# Designing a minibinder against a peptidase inhibitor I78 family protein

The target, a peptidase inhibitor I78 family protein: MAPTQGSQDTPDRYVGLDAESAERQAHDRGWSTVRQLPPGAIITMEYRAGRLNFEVRDGTVTRAWKG

The starting binder, 85 residues long: GPNPYYFDFSKLRKILKKLPSLRKALEKLEKEVEKNPNMTDGDVSDLMEKVFDEVLPPGVSKELKDEAMSAFFSYLAYKIMKLRQ

Modelled complex:
């Protein structure tokens, strides 16, 4: 049975992927929301359950984390 | 926007009452943030996942864990912002 939400997924699996492809895969694996951020984005003081964050440089995911 | 001069501790207090094992997690996380106030949102999130995995008892619901992660993240982000000022 596929996971019903992304909390069982490992964000690091998306690092190195094309951002558009990574977002599609993340939604397929149960993440409710994907947020793509430029390098050096500031702290937002916000954590959202079910959200996966990508730092994206030149269309490629360079870092991924929950919240 | 973020305000390094104000923080509402109510959510954090509620979580620590519900999950007392996280008090040690909070102490550890505070020390790590103090060592590296340049931590990003991703650094904080990754560290919290690691520490929660170490200290949470089995059977904690996903909803309660998510609530705890949110409360801790907000507090640690506030602490980082305060340390940078």
């Amino acid at each position: 049975m596929a996971p019903t939400q992304g909390s069982q997924d490992t964000p690091d699996r998306y690092v190195g992927l094309d951002a558009e492809s990574a977002e599609r895969q993340a939604h397929d694996r149960g993440w409710s929301t994907v947020r793509q951020l430029p390098p050096g984005a500031i702290i937002t003081m916000e954590y959202r359950a079910g959200r996966l964050n990508f730092e994206v440089r030149d269309g490629t995911v360079t870092r991924a984390w929950k919240g | 926007g973020p305000n390094p001069y104000y923080f509402d501790f109510s959510k954090l207090r509620k979580i620590l009452k519900k999950l007392p094992s996280l008090r040690k997690a909070l102490e550890k996380l505070e020390k790590e943030v103090e060592k590296n106030p340049n931590m990003t949102d991703g650094d904080v999130s990754d560290l919290m996942e690691k520490v929660f995995d170490e200290v949470l008892p089995p059977g904690v619901s996903k909803e309660l864990k998510d609530e705890a992660m949110s409360a801790f993240f907000s507090y640690l982000a506030y602490k980082i912002m305060k340390l940078r000022q």

The site centers on a target loop running from Ile43 to Ala49, which presents Met45 and Tyr47, and a target strand bearing Arg63, Trp65 and Lys66. The binder's third helix reaches both, with Asp41 at the loop and Asp43, Asp46 and Glu49 forming salt bridges to the strand. Its fourth helix lies along the loop, where binder Phe73 rests against target Met45, Glu46 and Tyr47.

All structures and outcomes here are computed rather than measured. Each mutant is built on and compared with the template, the best design so far. Mutations are always in the binder, and target residues are marked as such.

1. Asparagine in place of Asp43 is computed to be unfavorable. Asp43 forms a salt bridge with target Arg63, and asparagine keeps its size but drops the charge. That loss is a plausible cause, though the mutant cannot be placed reliably on the target.

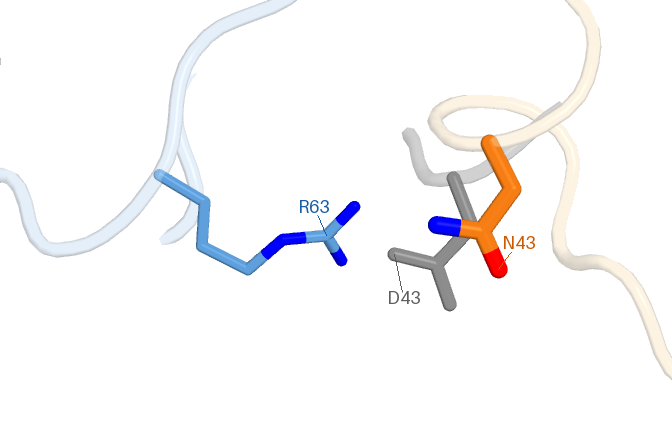
Asparagine (orange) in place of Asp43 (gray), with target Arg63 (blue). The close-ups each come from a single predicted structure, whose polar contacts are dashed; a bond that most other predictions lack is treated as absent in the text.

2. Phenylalanine in place of Ser45 comes out far behind in the prediction. Serine sits against target Trp65 and hydrogen bonds to the backbone of target Lys66. A phenyl ring cannot make that bond and may be too bulky here, but the modelled complex is too uncertain to confirm this.

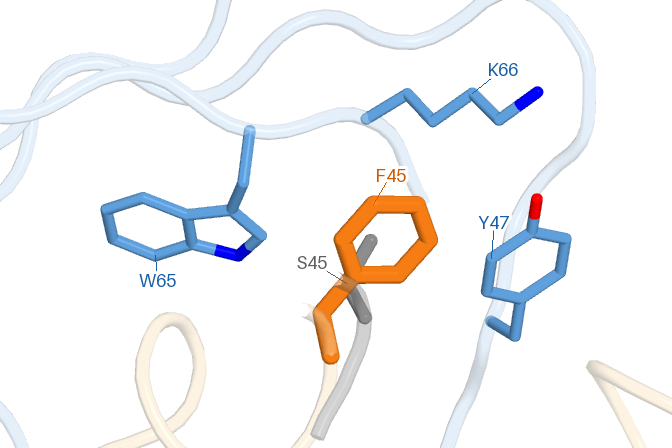
Phenylalanine in place of Ser45, with target Tyr47, Trp65 and Lys66.

3. With asparagine in place of Asp66 and leucine in place of Ile80, the binder underperforms in silico. Asp66 lies against target Ala49, while Ile80 has no consistent partner. No dependable binding arrangement emerges, so the contacts cannot show which mutation is responsible.

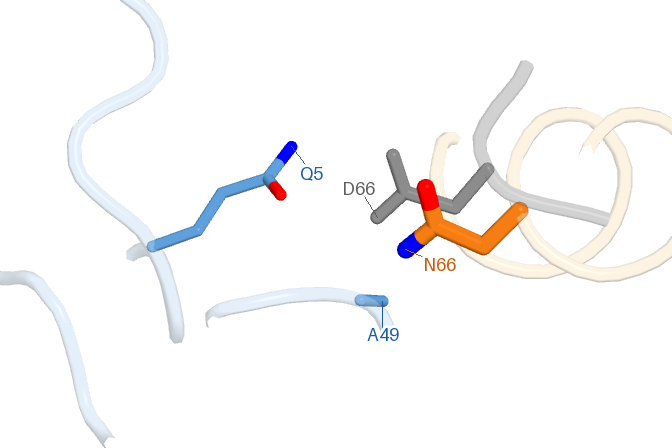
Asparagine in place of Asp66, with target Gln5 and Ala49.

4. For glutamine in place of Lys62 and lysine in place of Met69, the predicted effect is positive. Residue 62 shifts from target Gln5 to target Thr4. Lys69 keeps methionine's contact with target Tyr47, as its long hydrocarbon stem allows, and binder Met48 now meets that tyrosine too. The fuller packing may help, though neither mutation can be credited alone. Both enter the template.

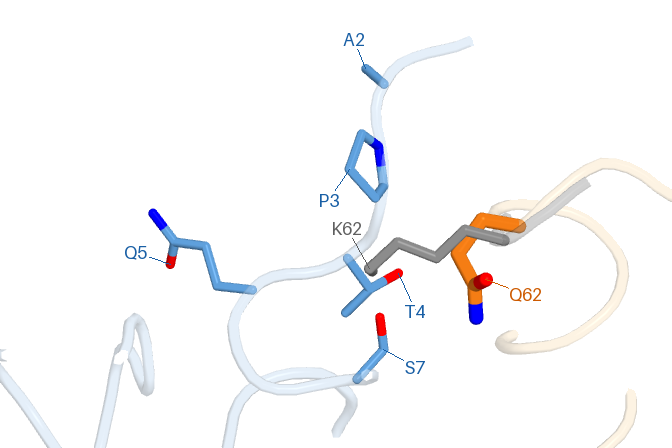
Glutamine in place of Lys62, with target Thr4, Gln5 and Ser7.

5. Glycine in place of Ser61, together with leucine in place of Ala77, is expected to reduce affinity. Position 61 makes no stable contact either way, and leucine touches target Met45 as alanine does. Elsewhere, Asp41 leaves target Ile43, and target Arg63 loses its bonds to Asp43 and the Gly42 backbone while gaining one to Thr40. This suggests an unhelpful shift of the third helix.

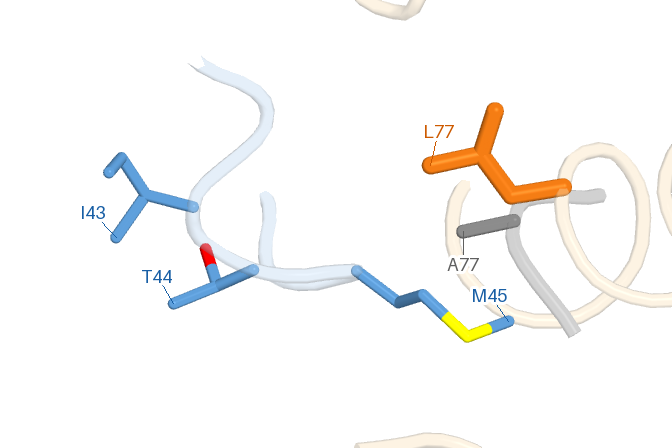
Leucine in place of Ala77, with target Ile43, Thr44 and Met45.

6. A mutant with asparagine in place of Gln62 and tryptophan in place of Ala77 comes out behind in the prediction. The positions keep their respective partners, target Thr4 and Met45, so the large indole finds nothing new. The contacts leave the decline unexplained.

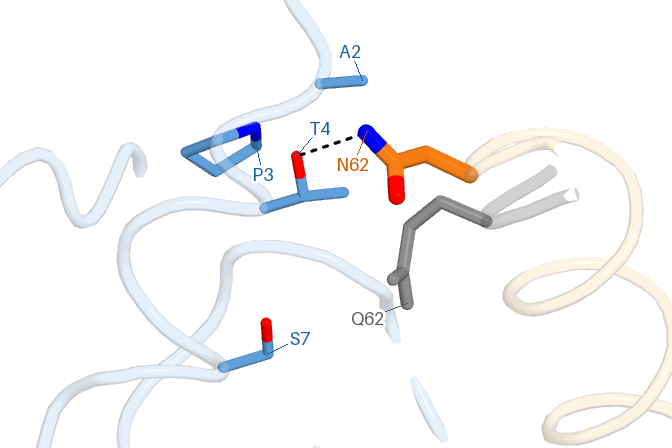
Asparagine in place of Gln62, with target Pro3, Thr4 and Ser7.

7. Glutamate in place of Ser70 outperforms the template in silico. Serine only grazes target Tyr47, whereas glutamate lies against it and hydrogen bonds to the backbone of target Ala49. The longer side chain seems to do two jobs, its methylenes supplying packing and its carboxylate accepting a bond from a backbone amide. Glu70 is carried forward.

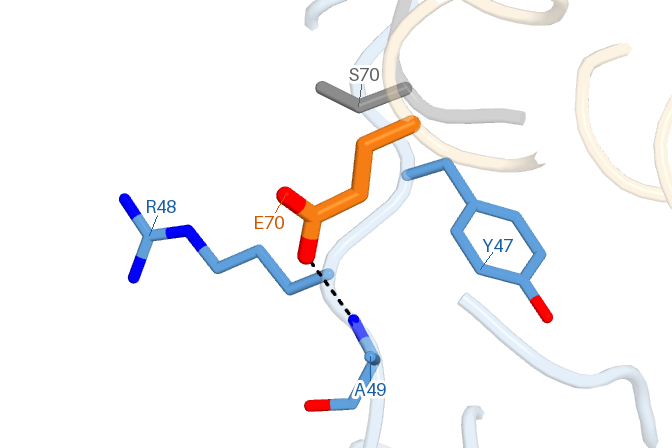
Glutamate in place of Ser70, with target Tyr47, Arg48 and Ala49.

8. The predicted effect of glutamate in place of Gln62 and serine in place of Glu70 is negative. In the current template, Gln62 both touches and hydrogen bonds to target Ser7, and Glu62 keeps only the bond. Ser70 gives up the bond to target Ala49 and most contact with target Tyr47. Undoing the previous gain probably accounts for at least part of the decline.

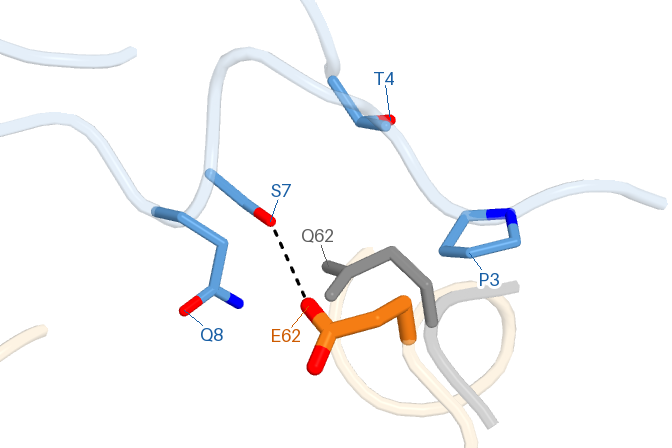
Glutamate in place of Gln62, with target Thr4, Ser7 and Gln8.

9. Combining glutamate in place of Asp46 with glutamine in place of Ile80 is computed to be unfavorable. Glu46 still pairs with target Arg63 but brings its negative charge near target Asp12. The arginine also trades its bond to the Gly42 backbone for one to Thr40. Residue 80 only brushes target Met45 in either form, so repulsion and the altered bonding are likelier causes.

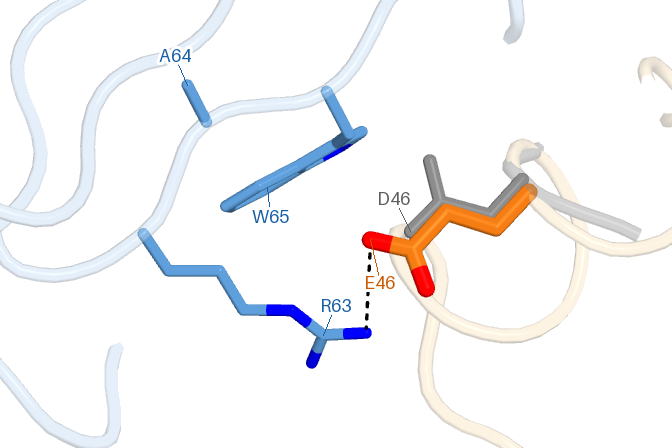
Glutamate in place of Asp46, with target Arg63, Ala64 and Trp65.

10. Phenylalanine in place of Glu70 is expected to reduce affinity sharply. The ring settles against target Glu46, abandoning both the packing with target Tyr47 and the backbone bond to target Ala49. Hydrophobic bulk appears to be no substitute for a well-placed hydrogen bond acceptor.

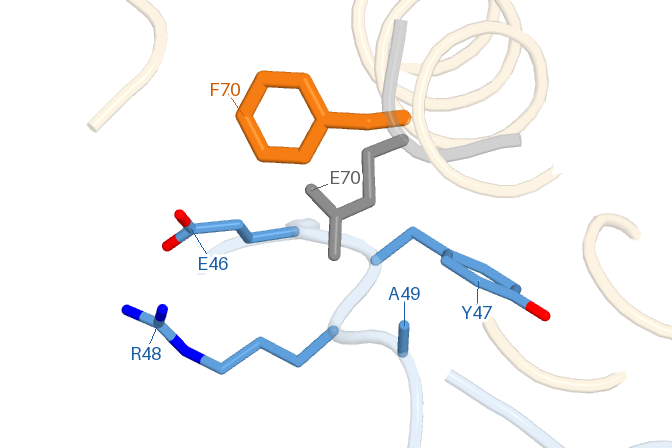
Phenylalanine in place of Glu70, with target Glu46, Tyr47 and Ala49.

11. With glutamate in place of Asp46 and lysine in place of Glu70, the design comes out behind in the prediction. Glu46 again keeps its salt bridge while approaching target Asp12, and Gly42 loses its bond to target Arg63. Lysine preserves contact with target Tyr47, but its ammonium group cannot accept a bond from the backbone of target Ala49. Either mutation could contribute.

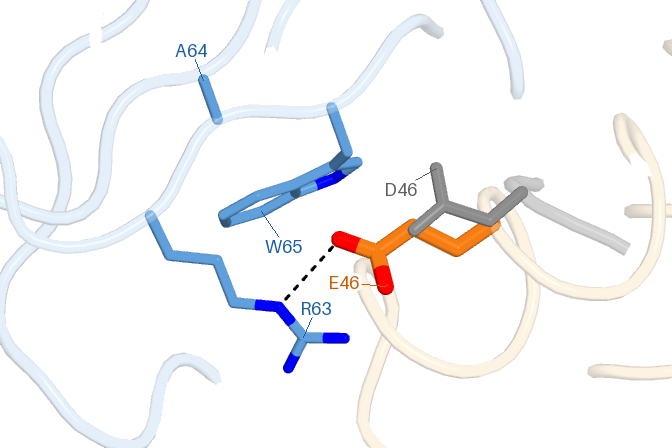
Glutamate in place of Asp46, shown with target Arg63 through Trp65.

12. Glutamate in place of Asp46, paired with leucine in place of Lys79, underperforms in silico. Neither residue at 79 holds a target contact. Glu46 again nears target Asp12 and the Gly42 bond disappears, although Thr40 bonds to target Arg63 and Gln62 reaches target Pro3. Glu46 is not tested alone, but the recurring pattern suggests that its extra methylene misplaces the charge.

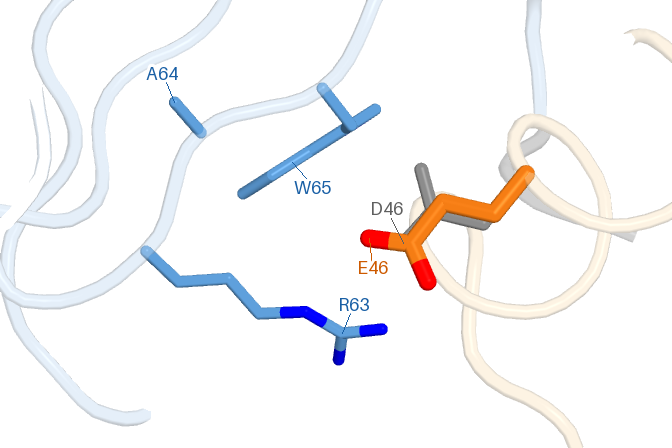
Glutamate in place of Asp46, beside target Arg63, Ala64 and Trp65.

13. Glutamate in place of Asp41, along with methionine in place of Val44, is expected to enhance affinity. In the template, Asp41 touches target Ile43 and bonds to the backbone of target Met45. Glu41 instead forms a salt bridge with target Arg35, lies against target Met45, and hydrogen bonds to target Trp65 and the backbone of target Glu46. Met44 reaches target Met45 where valine has no lasting contact, while Ala77 slips away from it. Longer reach plausibly helps at both positions, though their shares cannot be separated. Both mutations join the template.

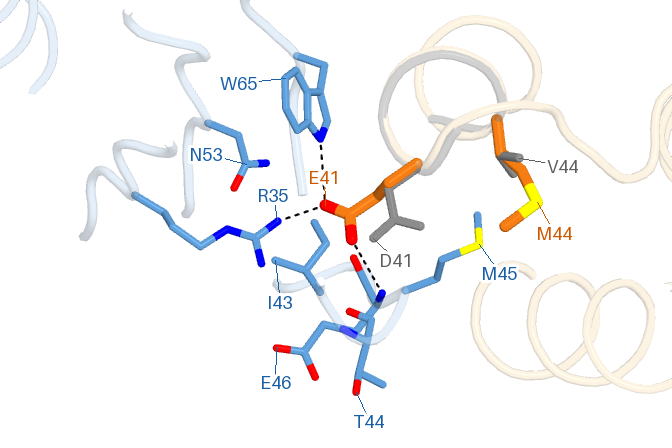
Glutamate in place of Asp41 and methionine in place of Val44, with target Arg35, Met45, Glu46 and Trp65.

14. For glutamate in place of Asp43 and arginine in place of Glu70, the predicted effect is strongly negative. Despite retaining the charge, Glu43 loses the salt bridge to target Arg63. Arg70 stays against target Tyr47 without bonding to target Ala49. The disturbance spreads, as Phe7 and Ala77 replace Glu41 and Met44 on target Met45, and Glu41 switches its bond from the backbone of target Glu46 to that of target Thr44. Losing polar anchors on both helices may let the interface slide.

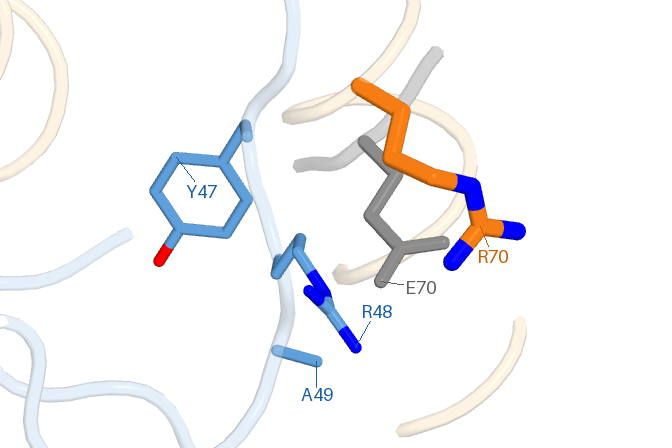
Arginine in place of Glu70, with target Tyr47, Arg48 and Ala49.

15. A mutant carrying asparagine in place of Asp43 and glutamate in place of Gln62 is computed to be unfavorable. Glu62 retains the hydrogen bond to target Ser7. At target Arg63, the salt bridge from residue 43 becomes an ordinary hydrogen bond and the Gly42 bond is lost. Since Asn43 alone also falls behind in the first mutant, the missing charge is the likelier cause.

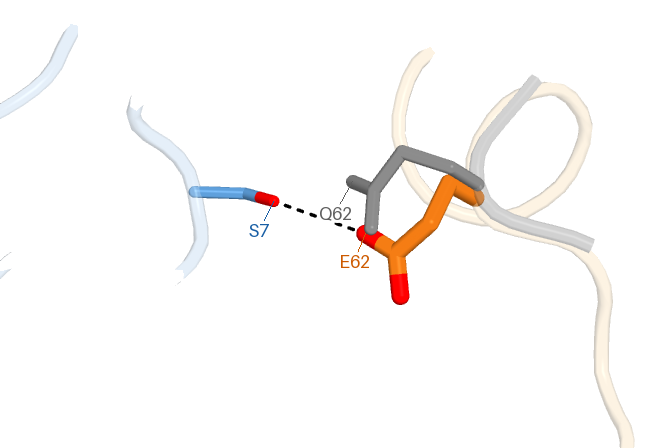
Glutamate in place of Gln62, with target Ser7.

16. Tryptophan in place of Gly42 underperforms by a wide margin in silico. Glycine bonds to target Arg63 through its backbone. Tryptophan presses against target Arg63 and Trp65, but Asp43 and Asp46 both lose their salt bridges, and Ile80 loses the contact it makes with target Met45 in this template. Having no side chain probably lets the helix approach closely enough for those charge pairs.

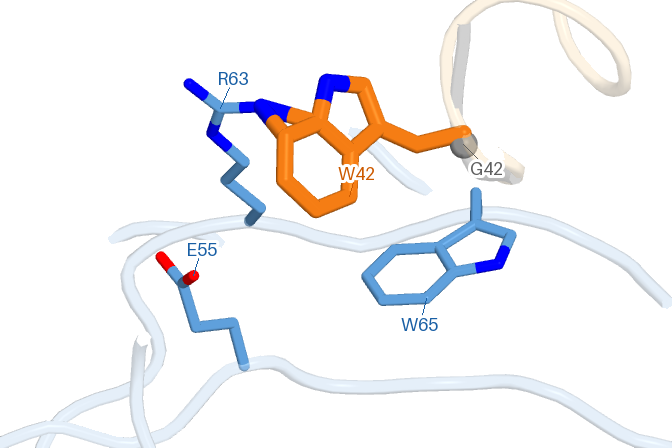
Tryptophan in place of Gly42, with target Glu55, Arg63 and Trp65.

17. With glycine in place of Glu41 and glutamate in place of Ala77, the binder comes out far behind in the prediction. Glycine loses all of Glu41's polar bonds and merely skims target Met45 and Trp65. Glu77 sets a charge against the nonpolar target Met45. Met48 and Glu49 let go of target Tyr47, although Glu49 gains a salt bridge to target Lys66. The lost Glu41 network is a likely cause, but Glu77 may add to it.

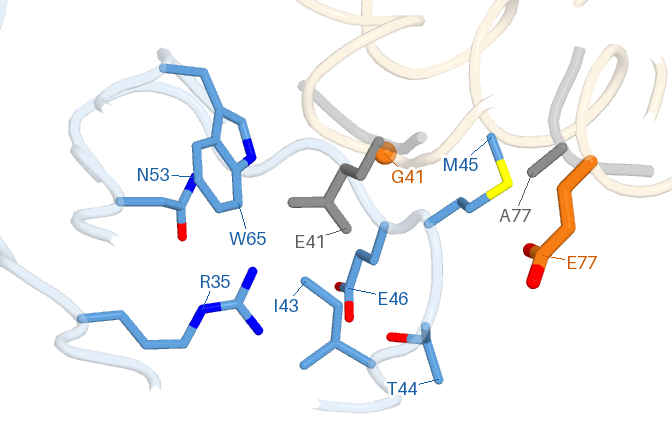
Glycine in place of Glu41 and glutamate in place of Ala77, with target Arg35, Met45, Glu46 and Trp65.

The best design overall is mutant 13, which comes out far ahead of the start in the prediction and has a confidently modelled interface. It differs from the start by Glu41, Met44, Gln62, Lys69 and Glu70.

Its sequence: GPNPYYFDFSKLRKILKKLPSLRKALEKLEKEVEKNPNMTEGDMSDLMEKVFDEVLPPGVSQELKDEAKEAFFSYLAYKIMKLRQ

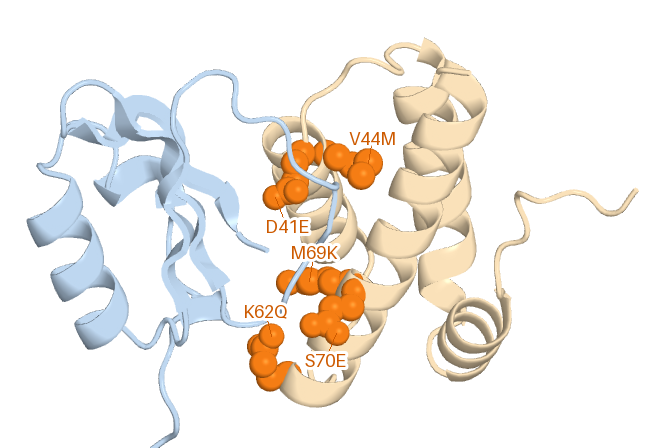
The final complex, with the target in pale blue, the binder in pale orange and the side chains that differ from the start as orange spheres.

Along the target strand, the predictions favor small, precisely placed binder residues: Gly42, Asp43 and Asp46 around target Arg63, and Ser45 beside target Trp65 and Lys66. Toward the target loop they favor reach, with glutamates at 41 and 70 that both pack and bond to the backbone. Met44, Phe73 and Ile80 give target Met45 nonpolar neighbors, while Met48, Lys69 and Phe73 help cover target Tyr47 and Gln62 bonds to target Ser7. Of the retained mutations, only Glu70 is supported on its own.

The predictions disfavor aromatic bulk at 42, 45 or 70 and loss of the charge at 43. Paired mutants also argue, less directly, against longer acids at 43 or 46, positive residues at 70, glycine at 41 and larger residues at 77. Across this site, a new contact seldom makes up in the models for a lost backbone hydrogen bond or a broken salt bridge to target Arg63.